Engineer: The target is a Trm112 family protein from Nitrososphaerota: MNKKMIDMLVCPIDKQFPLELHEVKSKQEAILEGVLFCSKCSRFYPIIEEIPIMLPDELRDKKQDMDFLEKNKQKLPQKIIKDAKPWHL

The starting antibody Fv, numbered sequentially along each chain, is: VH: EVQLQQSGAELARPGASVKLSCKASGYTFTRALIQWVKQRPGQGLEWIGAINPAYGVTRYIQNFKGKATLTADKSSSTAYMQLSSLASEDSAVYYCARINYYDRPFYADYWGQGTSVTVSS VL: DIVMTQSPASLSMAIGEKVTIRCITSTDISKDLNWYQQKPGEPPKLLISEATKLQPGVPSRFSSSGYGTDFVFTIENMLSEDVADYYCLQDKTIPFTFGGGTKLEIK

Analyst: All structures and binding effects here are computed, and would need experiments to confirm them.

Engineer: VL Asp32 packs against target Lys4 and forms a salt bridge with it. How does D32P affect binding?

Analyst: Predicted binding suffers, so the starting design remains the current lead. No reliable pose emerges, but proline removes the charge facing that lysine and may distort CDR-L1.

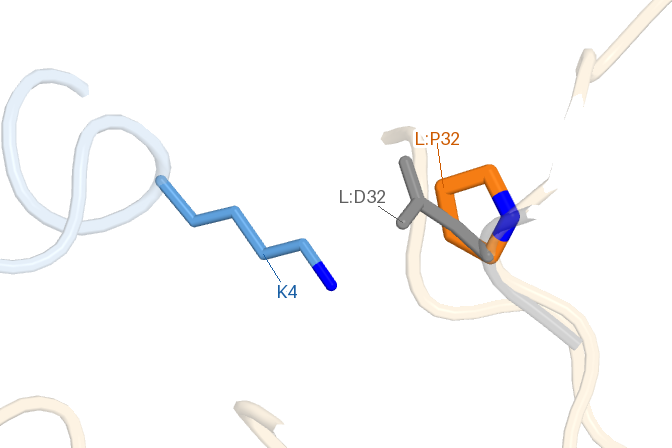
VL D32P is overlaid on the earlier pose near target Lys4, with the old side chain gray, the new orange and the target blue. Throughout, dashed lines are the polar contacts of just the one model drawn; the text goes by what most predictions agree on, which may be fewer bonds.

Engineer: VH Arg104, in CDR-H3, makes a salt bridge with target Glu50. Does R104D loosen the hold?

Analyst: No, the modelled hold is about the same, and the change is not kept. Aspartate only grazes target Lys27, Gln28, Ala30 and Glu50, while VH Tyr102 leaves target Pro52. The bridge seems dispensable.

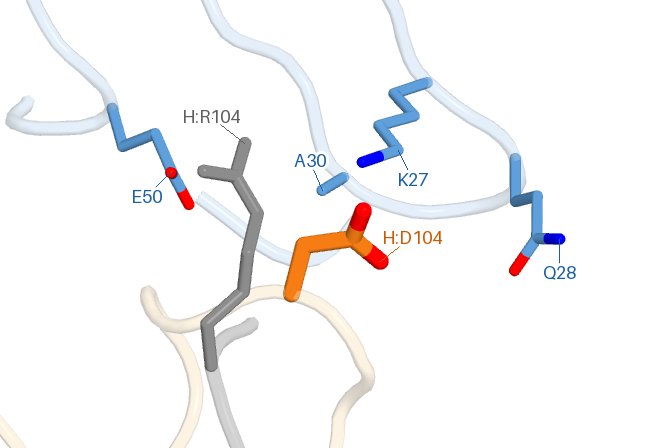
VH R104D appears near target Lys27, Gln28, Ala30 and Glu50, with the old binder overlaid on the new pose.

Engineer: Would VH L33T, I51V, Y102F and R104W together strengthen binding? Besides the arginine's bridge, this involves Leu33 against target Met5 and Met8, VH Ile51 grazing Met8, and Tyr102 against target Ile51 and Pro52.

Analyst: No, it is expected to weaken, and the set is dropped. Threonine may cover the methionines less well, but without a dependable pose or separate trials, blame is uncertain.

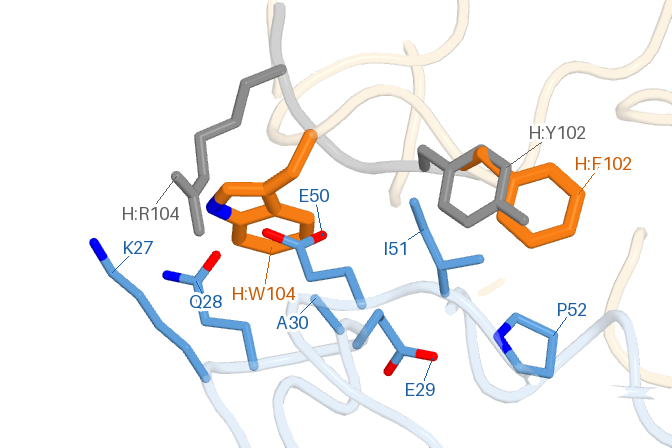
VH Y102F and R104W are shown with target Glu50, Ile51 and Pro52.

Engineer: VL Asp91 meets target Lys4 through a salt bridge and a backbone hydrogen bond. Characterise the effect of D91G.

Analyst: Unfavourable in the prediction, so aspartate stays. The pose is uncertain; losing the whole side chain may leave CDR-L3 too flexible.

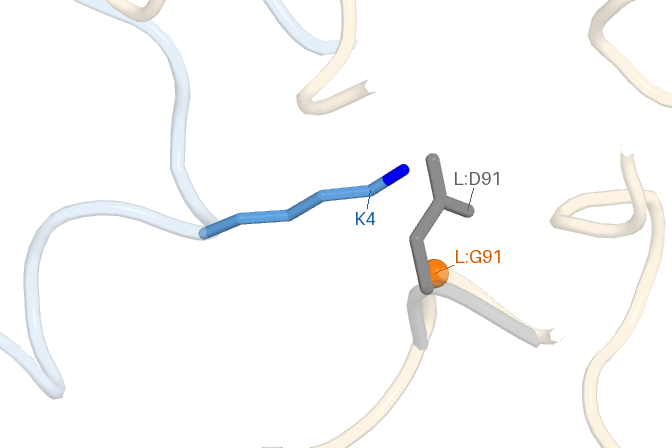
VL D91G is overlaid on the earlier pose beside target Lys4.

Engineer: Do VH Y55S, Y102F, R104L and Y107S reduce the hold? Tyr55 rests on target Leu9 and Met54, Tyr107 hydrogen-bonds to target Lys4, and the other two sit as before.

Analyst: Yes, the computed hold is reduced, and none is kept. No trustworthy pose results. The small serines may leave gaps, though no change is isolated.

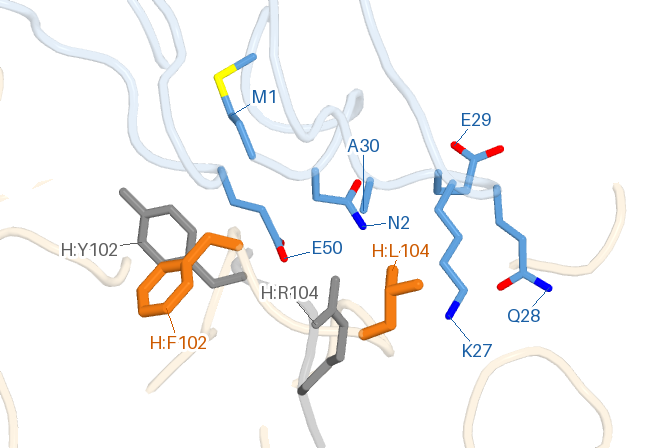
VH Y102F and R104L are shown with target Asn2, Gln28 and Glu50.

Engineer: VL Ile94 lies against target Met8. Would I94V make binding stronger?

Analyst: No, predicted binding weakens, so isoleucine stays. The placement is unreliable, but valine, one carbon smaller, may not reach the methionine as well.

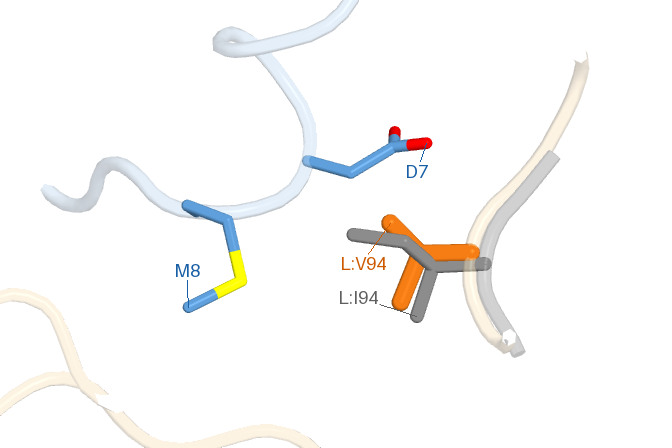
VL I94V is shown beside target Asp7 and Met8.

Engineer: Back at VL Asp91, paired with target Lys4, what does D91N do?

Analyst: Modelled binding is essentially unaltered, and the current lead stands. Asparagine only brushes the lysine, VH Phe106 gains contact with target Met5, and VH Arg104 loses its bridge. Given the glycine result, a polar side chain of this size may matter more than its charge.

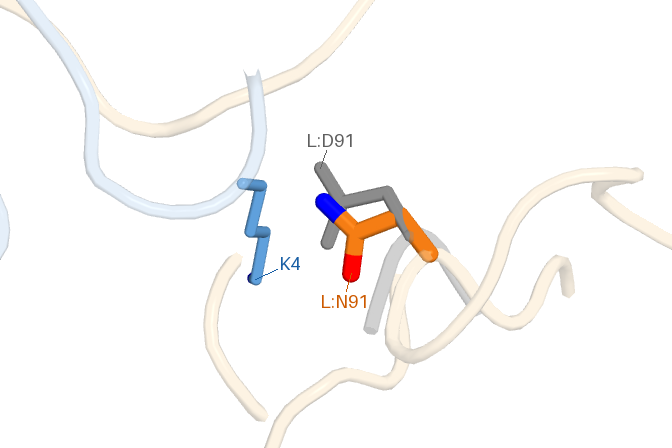
VL D91N is shown beside target Lys4.

Engineer: VH Val57 sits against target Met8 and Val10. Does V57W weaken the hold?

Analyst: Yes, the expected hold is weaker, so valine stays. There is no convincing pose; tryptophan is probably too bulky for this spot in CDR-H2.

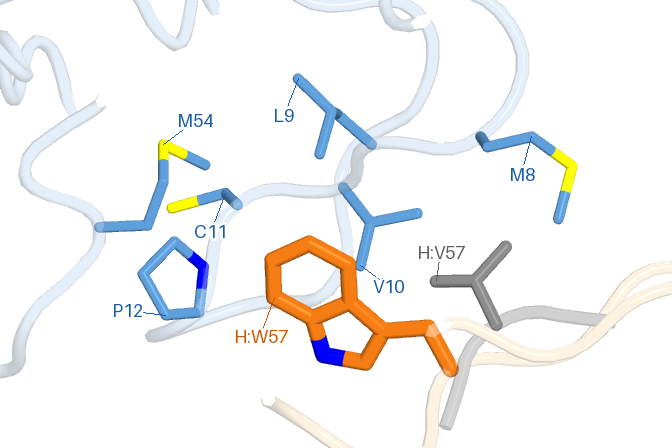
VH V57W is shown with target Met8, Val10 and Pro12.

Engineer: VH Asp103 has no consistent target contact. Would D103E strengthen binding?

Analyst: No, it is predicted to weaken, and the change is dropped. The pose is uncertain, and the contacts offer no explanation.

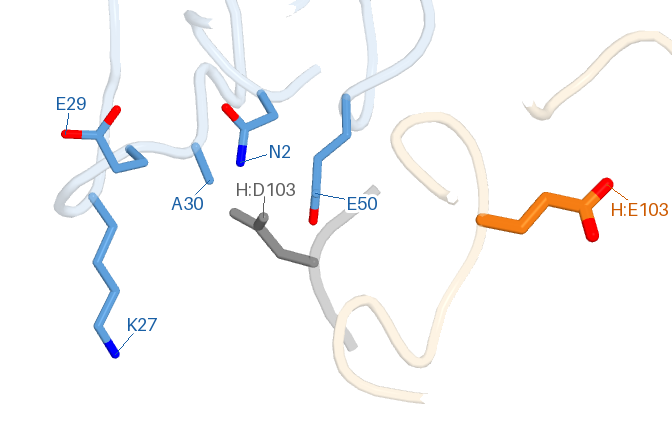
VH D103E is overlaid on the earlier pose near target Asn2, Glu29 and Glu50.

Engineer: Characterise VH Y101N, D103H, R104D and P105S together. Tyr101 touches target Met5 and bonds backbone to backbone with target Asn2. Arg104 has its bridge, while Asp103 and Pro105 lack lasting contacts.

Analyst: Predicted binding improves greatly, making this the current lead. Asn101 hydrogen-bonds to target Asn2's backbone and still touches Met5. His103 packs against and hydrogen-bonds to target Glu50. Asp104 makes a backbone hydrogen bond with target Asn2, which Ser105 grazes. VH Phe106 gains target Met5, while VH Tyr102 leaves target Ile51 and Pro52. Removing proline may let CDR-H3 settle into these polar contacts, but the credit belongs to the set.

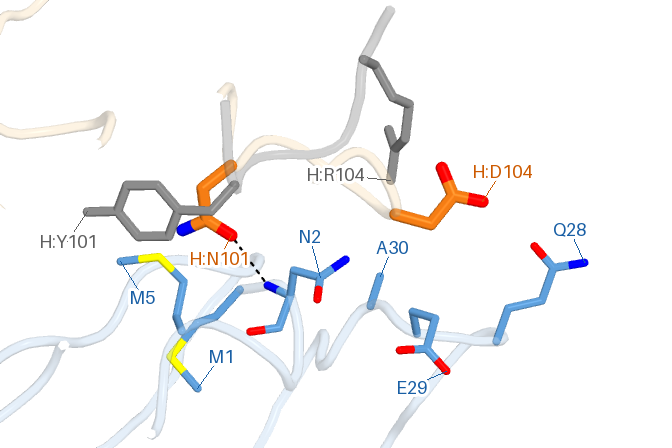
VH R104D and Y101N appear near target Asn2, Met5 and Gln28, with the old binder overlaid on the new pose.

Engineer: Do VH N52S, Y55D and F106E with VL D32S reduce the hold? On the target, Asn52 bonds to Met8's backbone, Tyr55 covers Leu9 and Met54, Phe106 touches Asn2, Lys4 and Met5, and Asp32 pairs with Lys4.

Analyst: Yes, the computed hold drops sharply, and all are discarded. No credible pose emerges. Placing charges against hydrophobic side chains while disturbing polar pairings is a plausible combined cause.

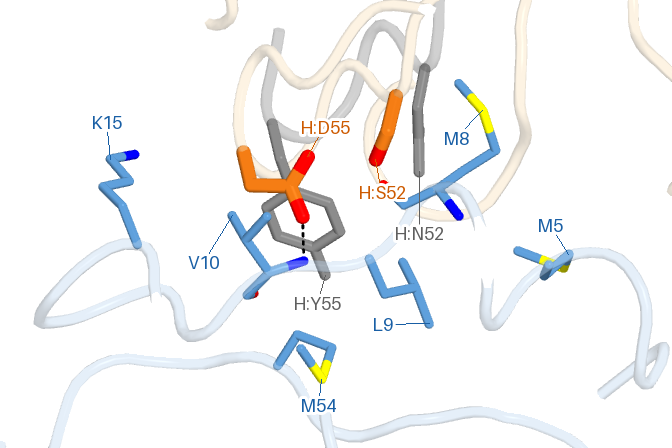
VH Y55D and N52S are shown with target Met8, Leu9 and Met54.

Engineer: Would VH Y55L alone, replacing that ring on target Leu9 and Met54, strengthen binding?

Analyst: Yes, predicted binding gets stronger, and this becomes the current lead. Leucine keeps both contacts, although VH Asn101 loses its bond to target Asn2. An aliphatic side chain may fit this greasy patch more comfortably.

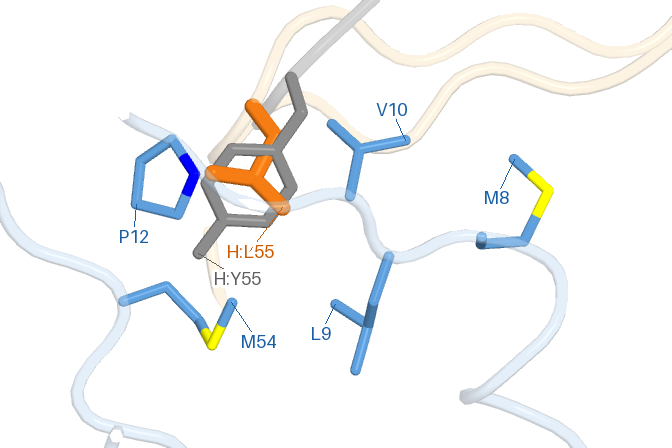
VH Y55L is shown with target Leu9 and Met54.

Engineer: What is the effect of VH Y102E and S105G with VL K53N? Tyr102 now leans on target Glu50, Ser105 has a backbone hydrogen bond with target Asn2, and Lys53 makes no stable contact.

Analyst: Modelled binding improves, and all three join the current lead. Glu102 and Gly105 merely skim those partners, and VL Asn53 remains unengaged. VH Asn101 regains its bond to target Asn2. Glycine may help the loop adjust, but the contacts explain little of the gain.

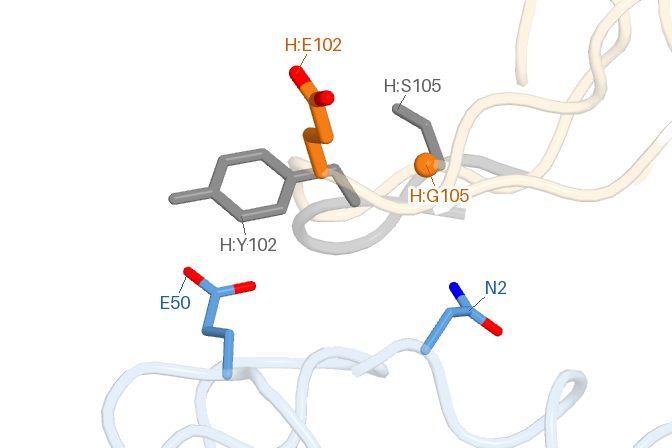
VH S105G and Y102E are shown with target Asn2 and Glu50.

Engineer: VH Asn101 has that bond and touches target Met5. Does N101F reduce the hold?

Analyst: Yes, the predicted hold is reduced, so asparagine stays. Yet phenylalanine still touches Met5, and it, VH Asp104 and VH Gly105 all make backbone hydrogen bonds with target Asn2. These contacts do not explain the loss; a small polar residue may simply fit better.

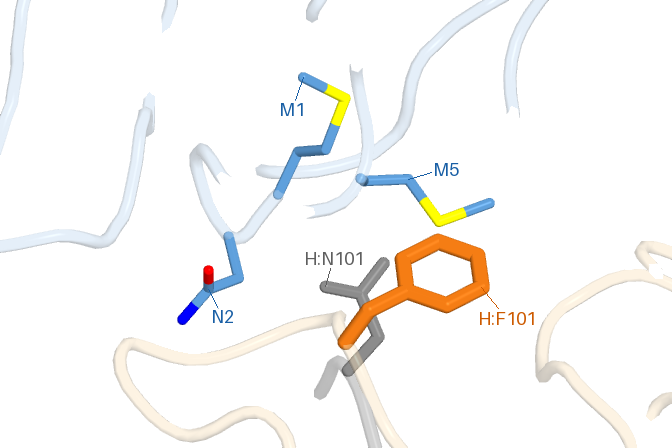
VH N101F is shown with target Met1, Asn2 and Met5.

Engineer: Would VH A50N, L55V and D104T with VL K92D strengthen binding? On the target, Leu55 covers Leu9 and Met54, while Ala50 grazes Met8, Asp104 skims Asn2 and Lys27 through Ala30, and Lys92 brushes Lys4.

Analyst: No, expected binding is far weaker, and the set is dropped. Asn50 and Thr104 pack against target Met8 and Gln28 respectively, and Asp92 still only brushes the lysine. Target Asn2 gains backbone hydrogen bonds with VH Thr104 and Gly105 but loses its bond with VH Asn101. Val55 scarcely reaches its patch, a possible cause that this trial cannot isolate.

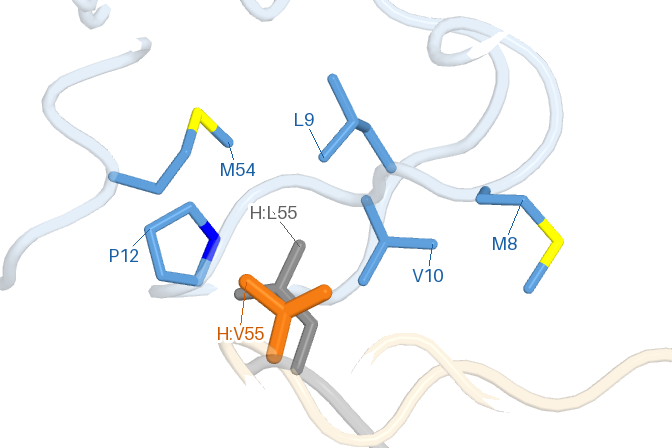
VH L55V is shown with target Met8, Leu9 and Met54.

Engineer: Which design comes out best?

Analyst: The one carrying VH Y55L, Y101N, Y102E, D103H, R104D and P105G with VL K53N. Its interface is confidently modelled, and it is predicted to bind far better than the start: VH: EVQLQQSGAELARPGASVKLSCKASGYTFTRALIQWVKQRPGQGLEWIGAINPALGVTRYIQNFKGKATLTADKSSSTAYMQLSSLASEDSAVYYCARINNEHDGFYADYWGQGTSVTVSS VL: DIVMTQSPASLSMAIGEKVTIRCITSTDISKDLNWYQQKPGEPPKLLISEATNLQPGVPSRFSSSGYGTDFVFTIENMLSEDVADYYCLQDKTIPFTFGGGTKLEIK

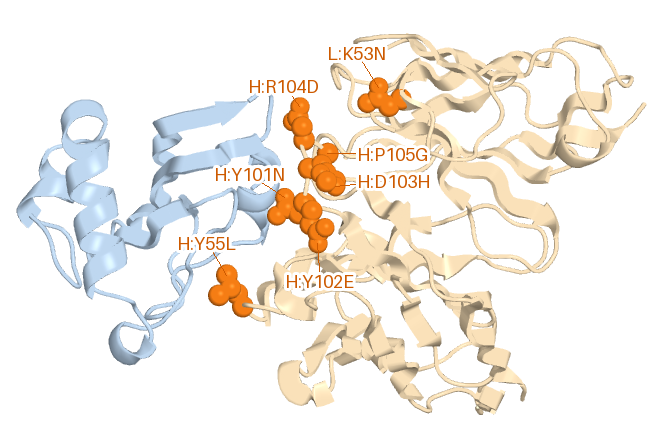
The final complex shows the target in pale blue and the binder in pale orange, with changed side chains as orange spheres.

Engineer: What does this target want from a binder?

Analyst: The predictions favour well-fitted hydrophobic cover for target Met5, Met8, Leu9, Val10 and Met54, supplied by VH Leu33, Leu55, Val57 and Phe106 and VL Ile94. Around these, they favour polar side chains bonding to the target backbone: VH Asn52 to Met8, VH Arg59 to Asp7 and VH Asn101 to Asn2. Target Lys4 pairs with VL Asp32 and Asp91, though asparagine is tolerated at 91. The salt bridge to target Glu50 appears optional.

They disfavour proline at VL 32, glycine at VL 91, valine at VL 94 and large aromatics at VH 57 or 101. Less certainly, since those changes come in groups, they discourage shrinking or charging the VH side chains that cover the hydrophobic patch.